# Designing an antibody Fv against a clostridial nitrogen regulatory protein

Target, nitrogen regulatory protein from Clostridia: MKKLEIITRPEKLDIVKRILAKNEYSGMTVTAAMGCGHQKGVLKEFEQLNLDINLLPKIQIMTVVMDEDAEDIIQELQQQLSTGAVGDGKIFVSDVMDVIRIRTGERGEKTL

Starting Fv, numbered sequentially along each chain: VH: DVQLQESGPSLVKPSQTLSLTCSVTGDKVTRHPWSWIRKFPGNRLEYMGFVNRKGDSAYNPSLKSRISITRDTSKNQYYLDLNSVTTEDTATYYCANLKKGYWGQGTLVTVSA VL: DIVLTQSPATLSVTPGNSVSLSCRASQSLIKSLHWYQQKSHESPRLLIKYASMLMSGIPSRFSGSGSGTDFTLSINSVETEDFGMYFCQQDYGILDTFGGGTKLEIK

Backbone model:
């Protein structure tokens, strides 16, 4: 199983939801976030100190998918979320050893 | 390697049910949505519907009163049933996984008295 | 229902010339538009995913462009093996749909 942590612009949430739903993944957690990357926001207070860090609104979507689906979902996400501009975000991919449904105690891929 | 193979009758009489089988090898029928598509004389493709990983199905609205798509996980097969056929249902029928671009070779079904 | 309109219906071309095939969607697909080729007596072959992503093993003379509602398949220097049917397909909605197809034939 793979965990996907998708960091993207807030207005892209519906695109992510649609992609996951079409792949039969309904379990996701959405977190409001602030982030920066290559576009490097500028805080006027720090211009004198040469500390040019500014955060912009982002969302983080966390979901877990089966290994055999991960690359196809990542590719679809990359294609559908990309604008070609700085600030498109990132997808972090990590291994997940196990998932346990709290309500039932069910384990593994069946919980997805 | 994933392979899809359609099987079933090549000739069906009007008002009968057209029943086709797709045999899947190299992948499990439980792992993806699996689709039926047909190609009419004159080269028009029509998406008929799918069965998903959970075993739930969705159908083209133009067919939804007549169509059933089901699967058998123990045989690694999925099925098309199309009721009350007419000569307008004459087509080449394909099973497919469109996400991966996997297609069967197609089977011509003729509906004729 | 998401309708895909392909034009032209038939395109006659001399081998070596370049062509462009159009697909227009009734609503925005973003990039959920894919291109298939079907030669006589063969199953459809996936050429391009997500409007512009060339599939492995497909010649580089094929390319795709567009997003939203307007999409183009281009073939630079058409070869004799390229003649056949070309379909666009969307998977943005719950149910997929196909365009009506463009027949590419020798002039």
């Amino acid at each position: 199983m793979k965990k996907l942590e998708i960091i993207t612009r807030p207005e892209k949430l519906d695109i992510v939801k649609r992609i996951l739903a079409k792949n039969e993944y309904s379990g996701m957690t959405v977190t409001a976030a602030m982030g920066c990357g290559h576009q490097k926001g500028v805080l006027k207070e720090f211009e004198q100190l040469n500390l040019d860090i500014n955060l912009l609104p982002k969302i983080q979507i966390m979901t877990v998918v089966m290994d055999e689906d991960a690359e196809d979902i990542i590719q679809e996400l990359q294609q559908q979320l990309s604008t070609g501009a700085v600030g498109d975000g990132k997808i972090f991919v990590s291994d997940v050893m196990d998932v346990i449904r709290i309500r039932t105690g069910e384990r593994g891929e069946k919980t997805l | 390697d994933v392979q899809l193979q359609e099987s079933g009758p090549s000739l069906v009489k009007p008002s009968q049910t057209l029943s086709l089988t797709c045999s899947v090898t190299g992948d499990k029928v439980t792992r993806h949505p699996w689709s039926w598509i047909r190609k009419f004389p004159g080269n028009r493709l029509e998406y008929m519907g799918f069965v998903n990983r959970k075993g739930d199905s969705a159908y083209n609205p133009s067919l939804k009163s007549r169509i059933s798509i089901t699967r058998d996980t123990s045989k690694n097969q999925y099925y098309l049933d199309l009721n009350s056929v007419t000569t307008e249902d004459t087509a080449t029928y394909y099973c497919a996984n469109l996400k991966k671009g996997y297609w069967g070779q197609g089977t011509l079904v003729t509906v004729s008295a | 229902d998401i309708v895909l309109t392909q034009s032209p219906a038939t395109l006659s071309v001399t081998p070596g010339n370049s062509v462009s095939l159009s697909c227009r969607a009734s609503q925005s697909l973003i990039k959920s538009l894919h291109w298939y080729q079907q030669k006589s007596h063969e199953s459809p072959r996936l050429l391009i995913k997500y409007a512009s992503m060339l599939m492995s093993g497909i010649p580089s003379r094929f390319s795709g462009s567009g997003s939203g509602t307007d999409f183009t398949l281009s073939i630079n220097s058409v070869e004799t093996e390229d003649f056949g049917m070309y379909f666009c397909q969307q998977d943005y909605g719950i149910l997929d749909t196909f365009g009506g197809g463009t027949k590419l034939e020798i002039k």

All structures and binding outcomes here are computed predictions, not measurements.

## Step 1: VL M53L and Y92F

VL Met53 in CDR-L2 rests against target Gln75, and VL Tyr92 in CDR-L3 against target Arg18. Changing both is predicted to be neutral, so the starting design remains the reference. Leucine and phenylalanine preserve those contacts, suggesting that neither the sulfur nor the hydroxyl is essential here.

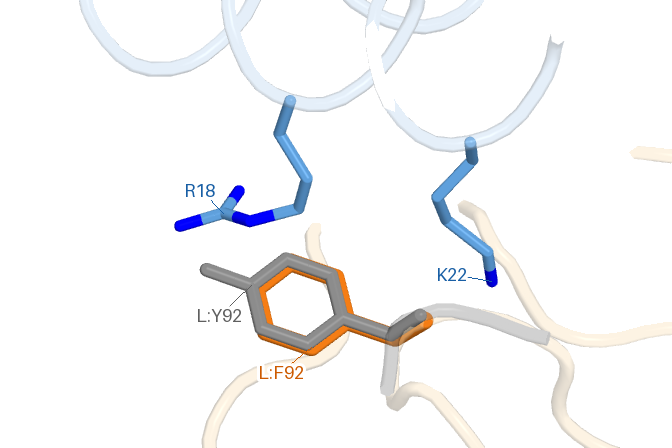
VL Y92F near target Arg18 and Lys22, with the old side chain gray, the new one orange and target residues blue. In every panel, a dashed line is a polar contact in that particular model; a bond that most other predictions lack is treated as absent in the text.

## Step 2: VH R53H and VL S32H

VH Arg53 in CDR-H2 forms salt bridges with target Glu24 and Asp69 and hydrogen-bonds to target Tyr25. VL Ser32 in CDR-L1 hydrogen-bonds to target Gln80. Predicted affinity decreases sharply, and the pair is dropped. Neither histidine can be placed reliably, so any explanation is tentative, but a short, mostly uncharged ring seems a poor substitute for arginine between acidic residues.

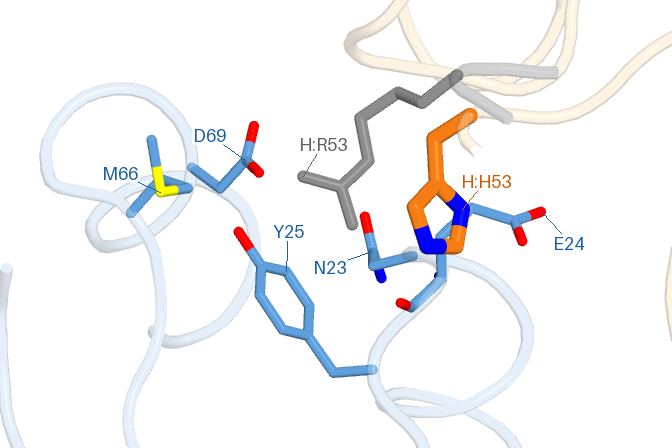
VH R53H with target Asn23, Glu24, Tyr25, Met66 and Asp69.

## Step 3: VL D91G and Y92E

In CDR-L3, the backbone of VL Asp91 hydrogen-bonds to target Lys22, while VL Tyr92 lies against target Arg18. The pair is predicted to be deleterious and is not kept. Glycine retains the backbone bond, but glutamate only grazes Arg18, and CDR-L1 loses contacts with target Gln80. Complementary charge may be no replacement for ring packing.

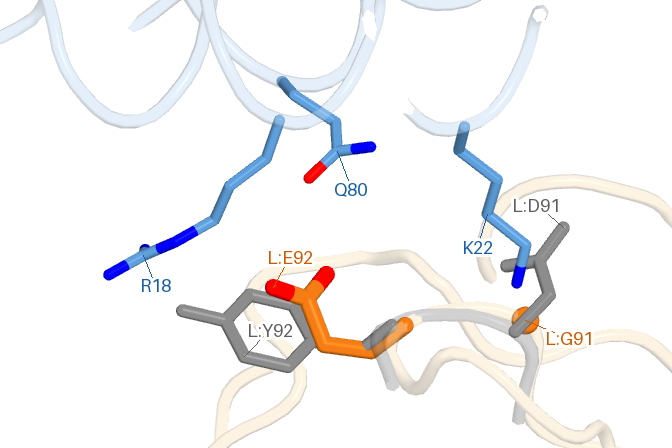
VL Y92E and D91G with target Arg18, Lys22 and Gln80.

## Step 4: VH K99N and VL M53H

VH Lys99 in CDR-H3 hydrogen-bonds to target Asn23 and leans on target Asp72; VL Met53 contacts target Gln75. Predicted affinity decreases, leaving the reference unchanged. Histidine gains a hydrogen bond to Gln75, but asparagine scarcely reaches Asp72 and loses Asn23. CDR-H2 also loses hydrogen bonds, so lysine's reach may help seat VH.

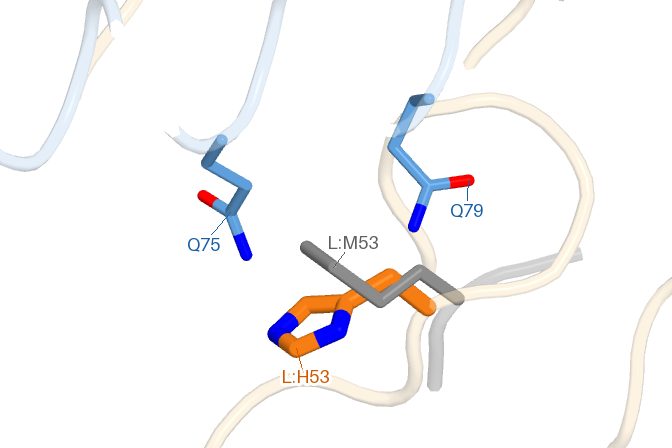
VL M53H beside target Gln75 and Gln79.

## Step 5: VH R53K and VL M55Q

VH Arg53 engages target Glu24, Tyr25 and Asp69, whereas VL Met55 in CDR-L2 has no lasting target contact. Predicted affinity increases, and this design becomes the reference. Lysine gives up Tyr25 and the Glu24 salt bridge, but keeps the Asp69 bridge and adds a hydrogen bond to the backbone of target Asn23. Its compact charged tip may fit better, though VL Gln55, also out of contact, could contribute indirectly.

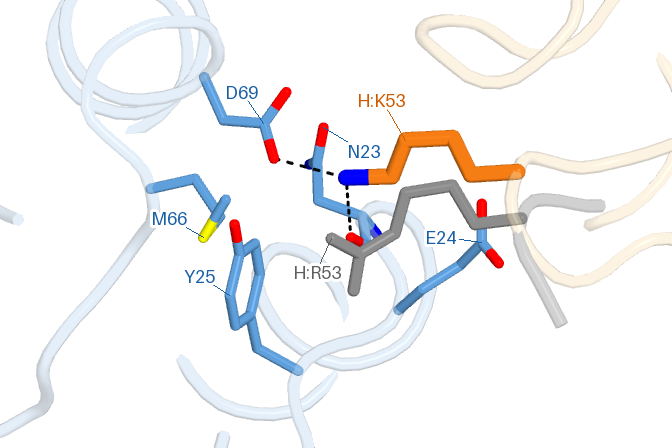
VH R53K among target Asn23, Glu24, Tyr25, Met66 and Asp69.

## Step 6: VH K99R and VL S32I

VH Lys99 touches target Asn23 and Asp72, and VL Ser32 bonds to target Gln80. These changes are predicted to be strongly deleterious and are discarded. Arginine holds Asn23 but leaves Asp72. Isoleucine packs against target Ile15 and Arg18, while VL Ile30 and Lys31 lose their contacts. A branched, nonpolar side chain may push CDR-L1 out of position.

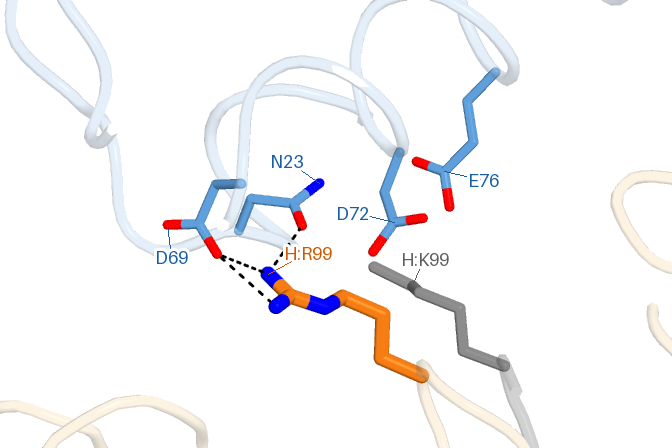
VH K99R with target Asn23, Asp69, Asp72 and Glu76.

## Step 7: VH N52T and VL L29W

VH Asn52 in CDR-H2 packs against and hydrogen-bonds to target Glu24. In CDR-L1, the VL Leu29 backbone bonds to target Gln80. Predicted affinity falls, so the reference stands. Threonine reproduces asparagine's contacts, but tryptophan makes no stable ones, and VL Lys31 also loses Gln80. The bulky ring may distort its loop.

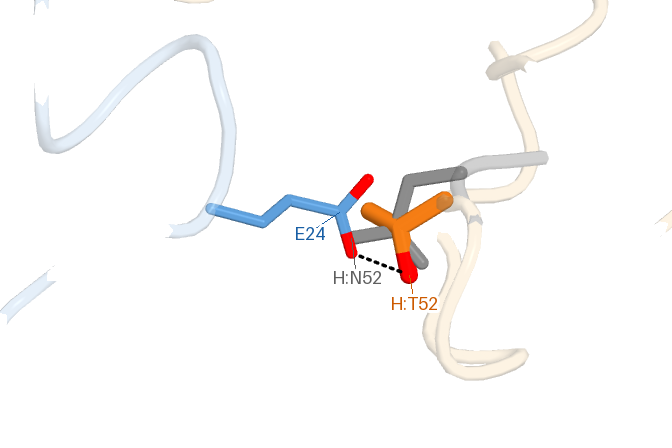
VH N52T beside target Glu24.

## Step 8: VH K54N and VL S32R

VH Lys54 in CDR-H2 meets target Glu24 through packing and a backbone hydrogen bond; VL Ser32 bonds to target Gln80. A large decrease in predicted affinity rules the pair out. Arginine gains a salt bridge with target Glu76, yet VL Ile30 and Lys31 lose Gln80. Asparagine barely meets Glu24, and VH Asn52 loses its bond there. The new bridge apparently cannot offset both disruptions.

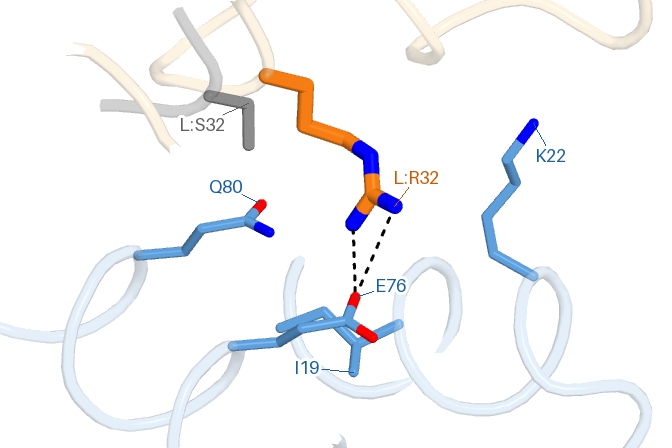
VL S32R with target Ile19, Lys22, Glu76 and Gln80.

## Step 9: VH R31K and VL Y50R

VH Arg31 in CDR-H1 only brushes target Glu68 and Asp69 in this reference. VL Tyr50 in CDR-L2 lies across target Gln75, Glu76 and Gln79. The combination is predicted to be highly deleterious and is set aside. Both new residues form salt bridges, lysine with Glu68 and arginine with Glu76, but VL Met53 loses Gln75 and VL Lys31 loses target Gln80. The flat tyrosine ring may support the surrounding contacts better.

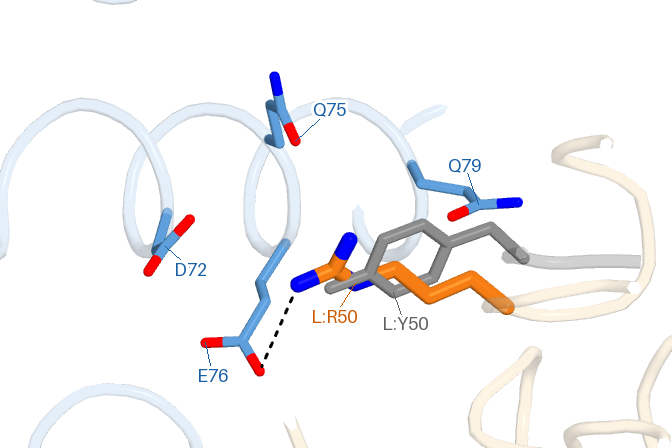
VL Y50R with target Asp72, Gln75, Glu76 and Gln79.

## Step 10: VL K31R and D91G

VL Lys31 in CDR-L1 and VL Asp91 make backbone hydrogen bonds to target Gln80 and Lys22, respectively. The pair is predicted to be beneficial and is carried forward. Both bonds survive, and arginine adds one to target Gln79. VL Asp96 now forms a salt bridge with Lys22 and framework VL Lys49 bonds to target Gln75, although VL Ser32 loses its earlier bond to Gln80. The Asp96 and Lys49 contacts also appeared in step 3, suggesting that glycine lets VL settle differently.

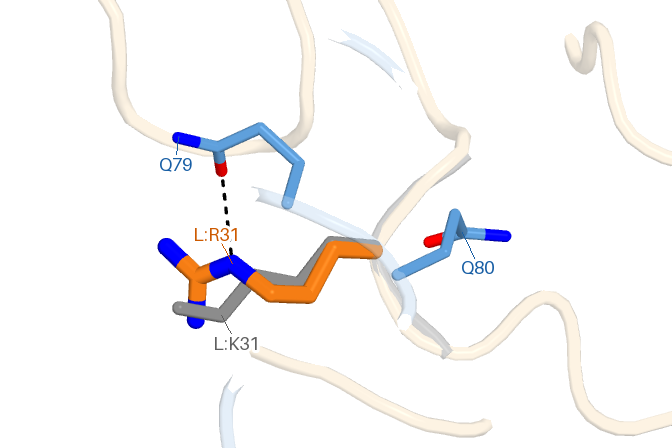
VL K31R beside target Gln79 and Gln80.

## Step 11: VH K54R and VL M53L

The VH Lys54 backbone bonds to target Glu24, and VL Met53 packs against target Gln75 and Gln79. Predicted affinity is essentially unchanged, and neither change is adopted. Leucine again mimics methionine. Arginine adds packing and a salt bridge with Glu24; the contacts do not explain why this brings no gain.

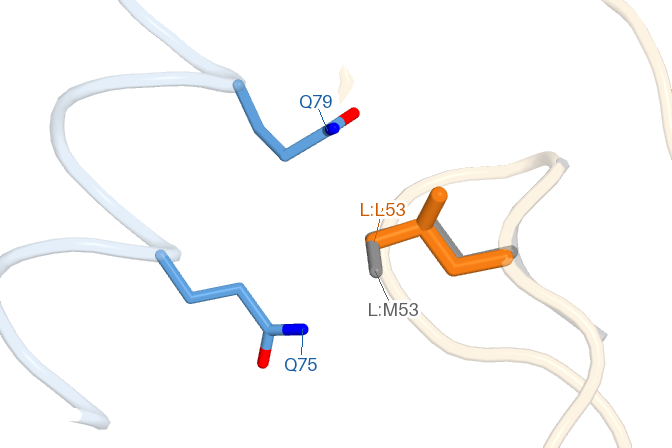
VL M53L against target Gln75 and Gln79.

## Step 12: VL L29A and S32E

In the current reference, VL Leu29 and Ser32 both hydrogen-bond to target Gln80 through their backbones. Predicted affinity decreases steeply, and the pair is rejected. Alanine loses contact, perhaps because leucine helps shape the loop. Glutamate bonds to Gln80 but sits near target Glu76, where like charges probably repel.

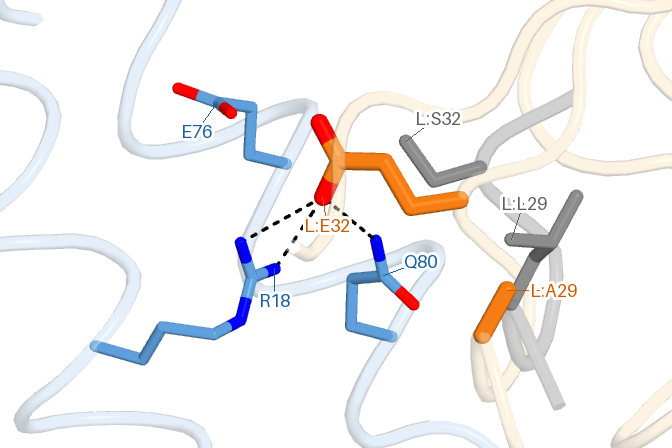
VL S32E and L29A with target Arg18, Glu76 and Gln80.

## Step 13: VL R31K and Y92R

VL Arg31 hydrogen-bonds to target Gln79 and Gln80, while VL Tyr92 packs against and bonds to target Arg18. The result is predicted to be strongly deleterious, so the reference is retained. Lysine hardly touches Gln79, and the CDR-L1 backbone bonds to Gln80 disappear. Since lysine served in earlier references, the likelier problem is VL Arg92, which brings positive charge close to target Arg18.

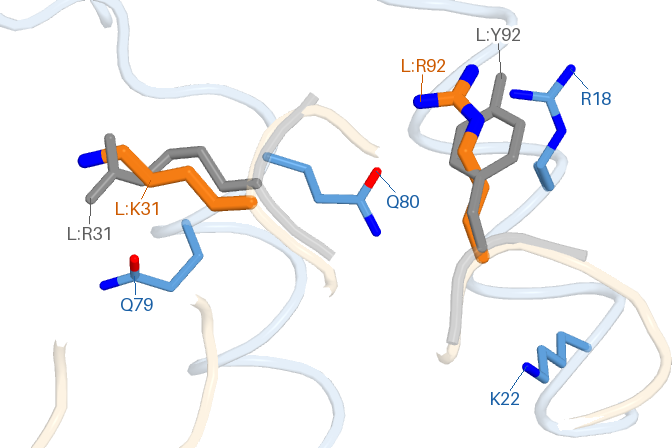
VL Y92R and R31K with target Arg18, Lys22, Gln79 and Gln80.

## Step 14: VL Y50H and G91R

VL Tyr50 covers target Gln75, Glu76 and Gln79, and the VL Gly91 backbone bonds to target Lys22. Predicted affinity decreases, and both changes are dropped. Histidine keeps the packing and adds a hydrogen bond to Gln75. Arginine keeps the backbone bond but places its charge near Lys22, and VL Leu29 and Arg31 lose target Gln80. Repulsion or crowding may be shifting VL.

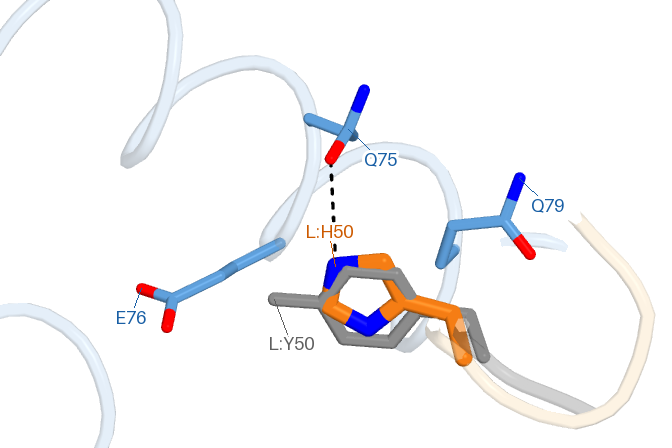
VL Y50H against target Gln75, Glu76 and Gln79.

## Step 15: VL S32N and Y92W

The VL Ser32 backbone bonds to target Gln80, and VL Tyr92 contacts target Arg18. Predicted affinity increases, making this the new reference. Asparagine keeps the backbone bond and adds a hydrogen bond to target Glu76. Tryptophan spreads across target Ile15, Arg18, Ile19 and Gln80, with a backbone bond to Arg18. A small amide and a broad ring both seem to suit this surface, though their contributions cannot be separated.

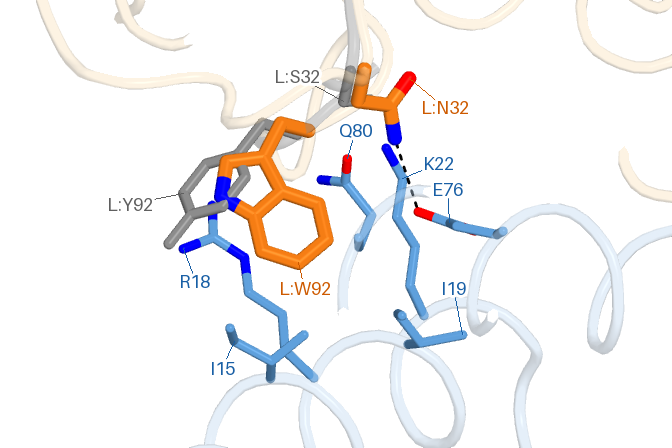
VL Y92W and S32N with target Ile15, Arg18, Ile19, Lys22, Glu76 and Gln80.

## What the target wants from a binder

The best design carries VH R53K and VL K31R, S32N, M55Q, D91G and Y92W. Its interface is modelled with confidence, and its predicted affinity is much higher than at the start.

Final Fv: VH: DVQLQESGPSLVKPSQTLSLTCSVTGDKVTRHPWSWIRKFPGNRLEYMGFVNKKGDSAYNPSLKSRISITRDTSKNQYYLDLNSVTTEDTATYYCANLKKGYWGQGTLVTVSA VL: DIVLTQSPATLSVTPGNSVSLSCRASQSLIRNLHWYQQKSHESPRLLIKYASMLQSGIPSRFSGSGSGTDFTLSINSVETEDFGMYFCQQGWGILDTFGGGTKLEIK

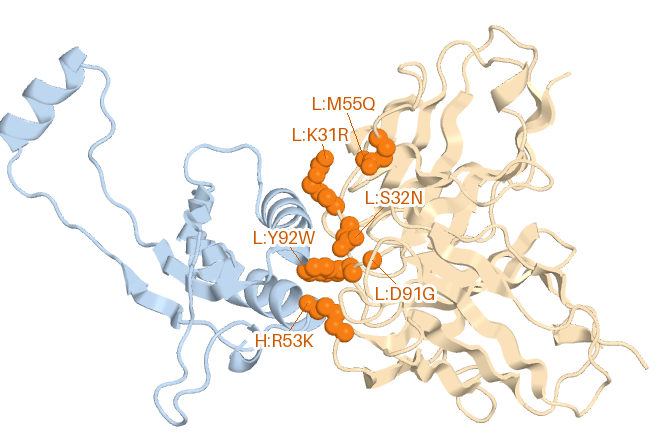
The final complex, with the target pale blue, the binder pale orange and side chains that differ from the start as orange spheres.

Because changes came in pairs, preferences at single positions are inferences. On VH, the predictions favor long, positive side chains facing the acidic patch: Arg31 at target Glu68, Lys53 at target Asp69, and Lys99 and Lys100 at target Asp72. VH Asn52, Lys53 and Lys54 together hold target Glu24.

On VL, they favor aromatic packing, with Trp92 over target Ile15, Arg18 and Ile19, and Tyr50 across target Gln75, Glu76 and Gln79. VL position 53 accepts methionine or leucine. VL Gly91 and Asp96 suit target Lys22. CDR-L1 fares best with Leu29, Ile30, Arg31 and a small, neutral, polar residue at 32, which together engage target Gln80.

The predictions disfavor charge at VL 92, arginine at VL 91, and bulky, nonpolar or charged residues at VL 32. They also warn against loosening CDR-L1 from target Gln80, a loss that accompanies many of the decreases in predicted affinity even when a new salt bridge forms.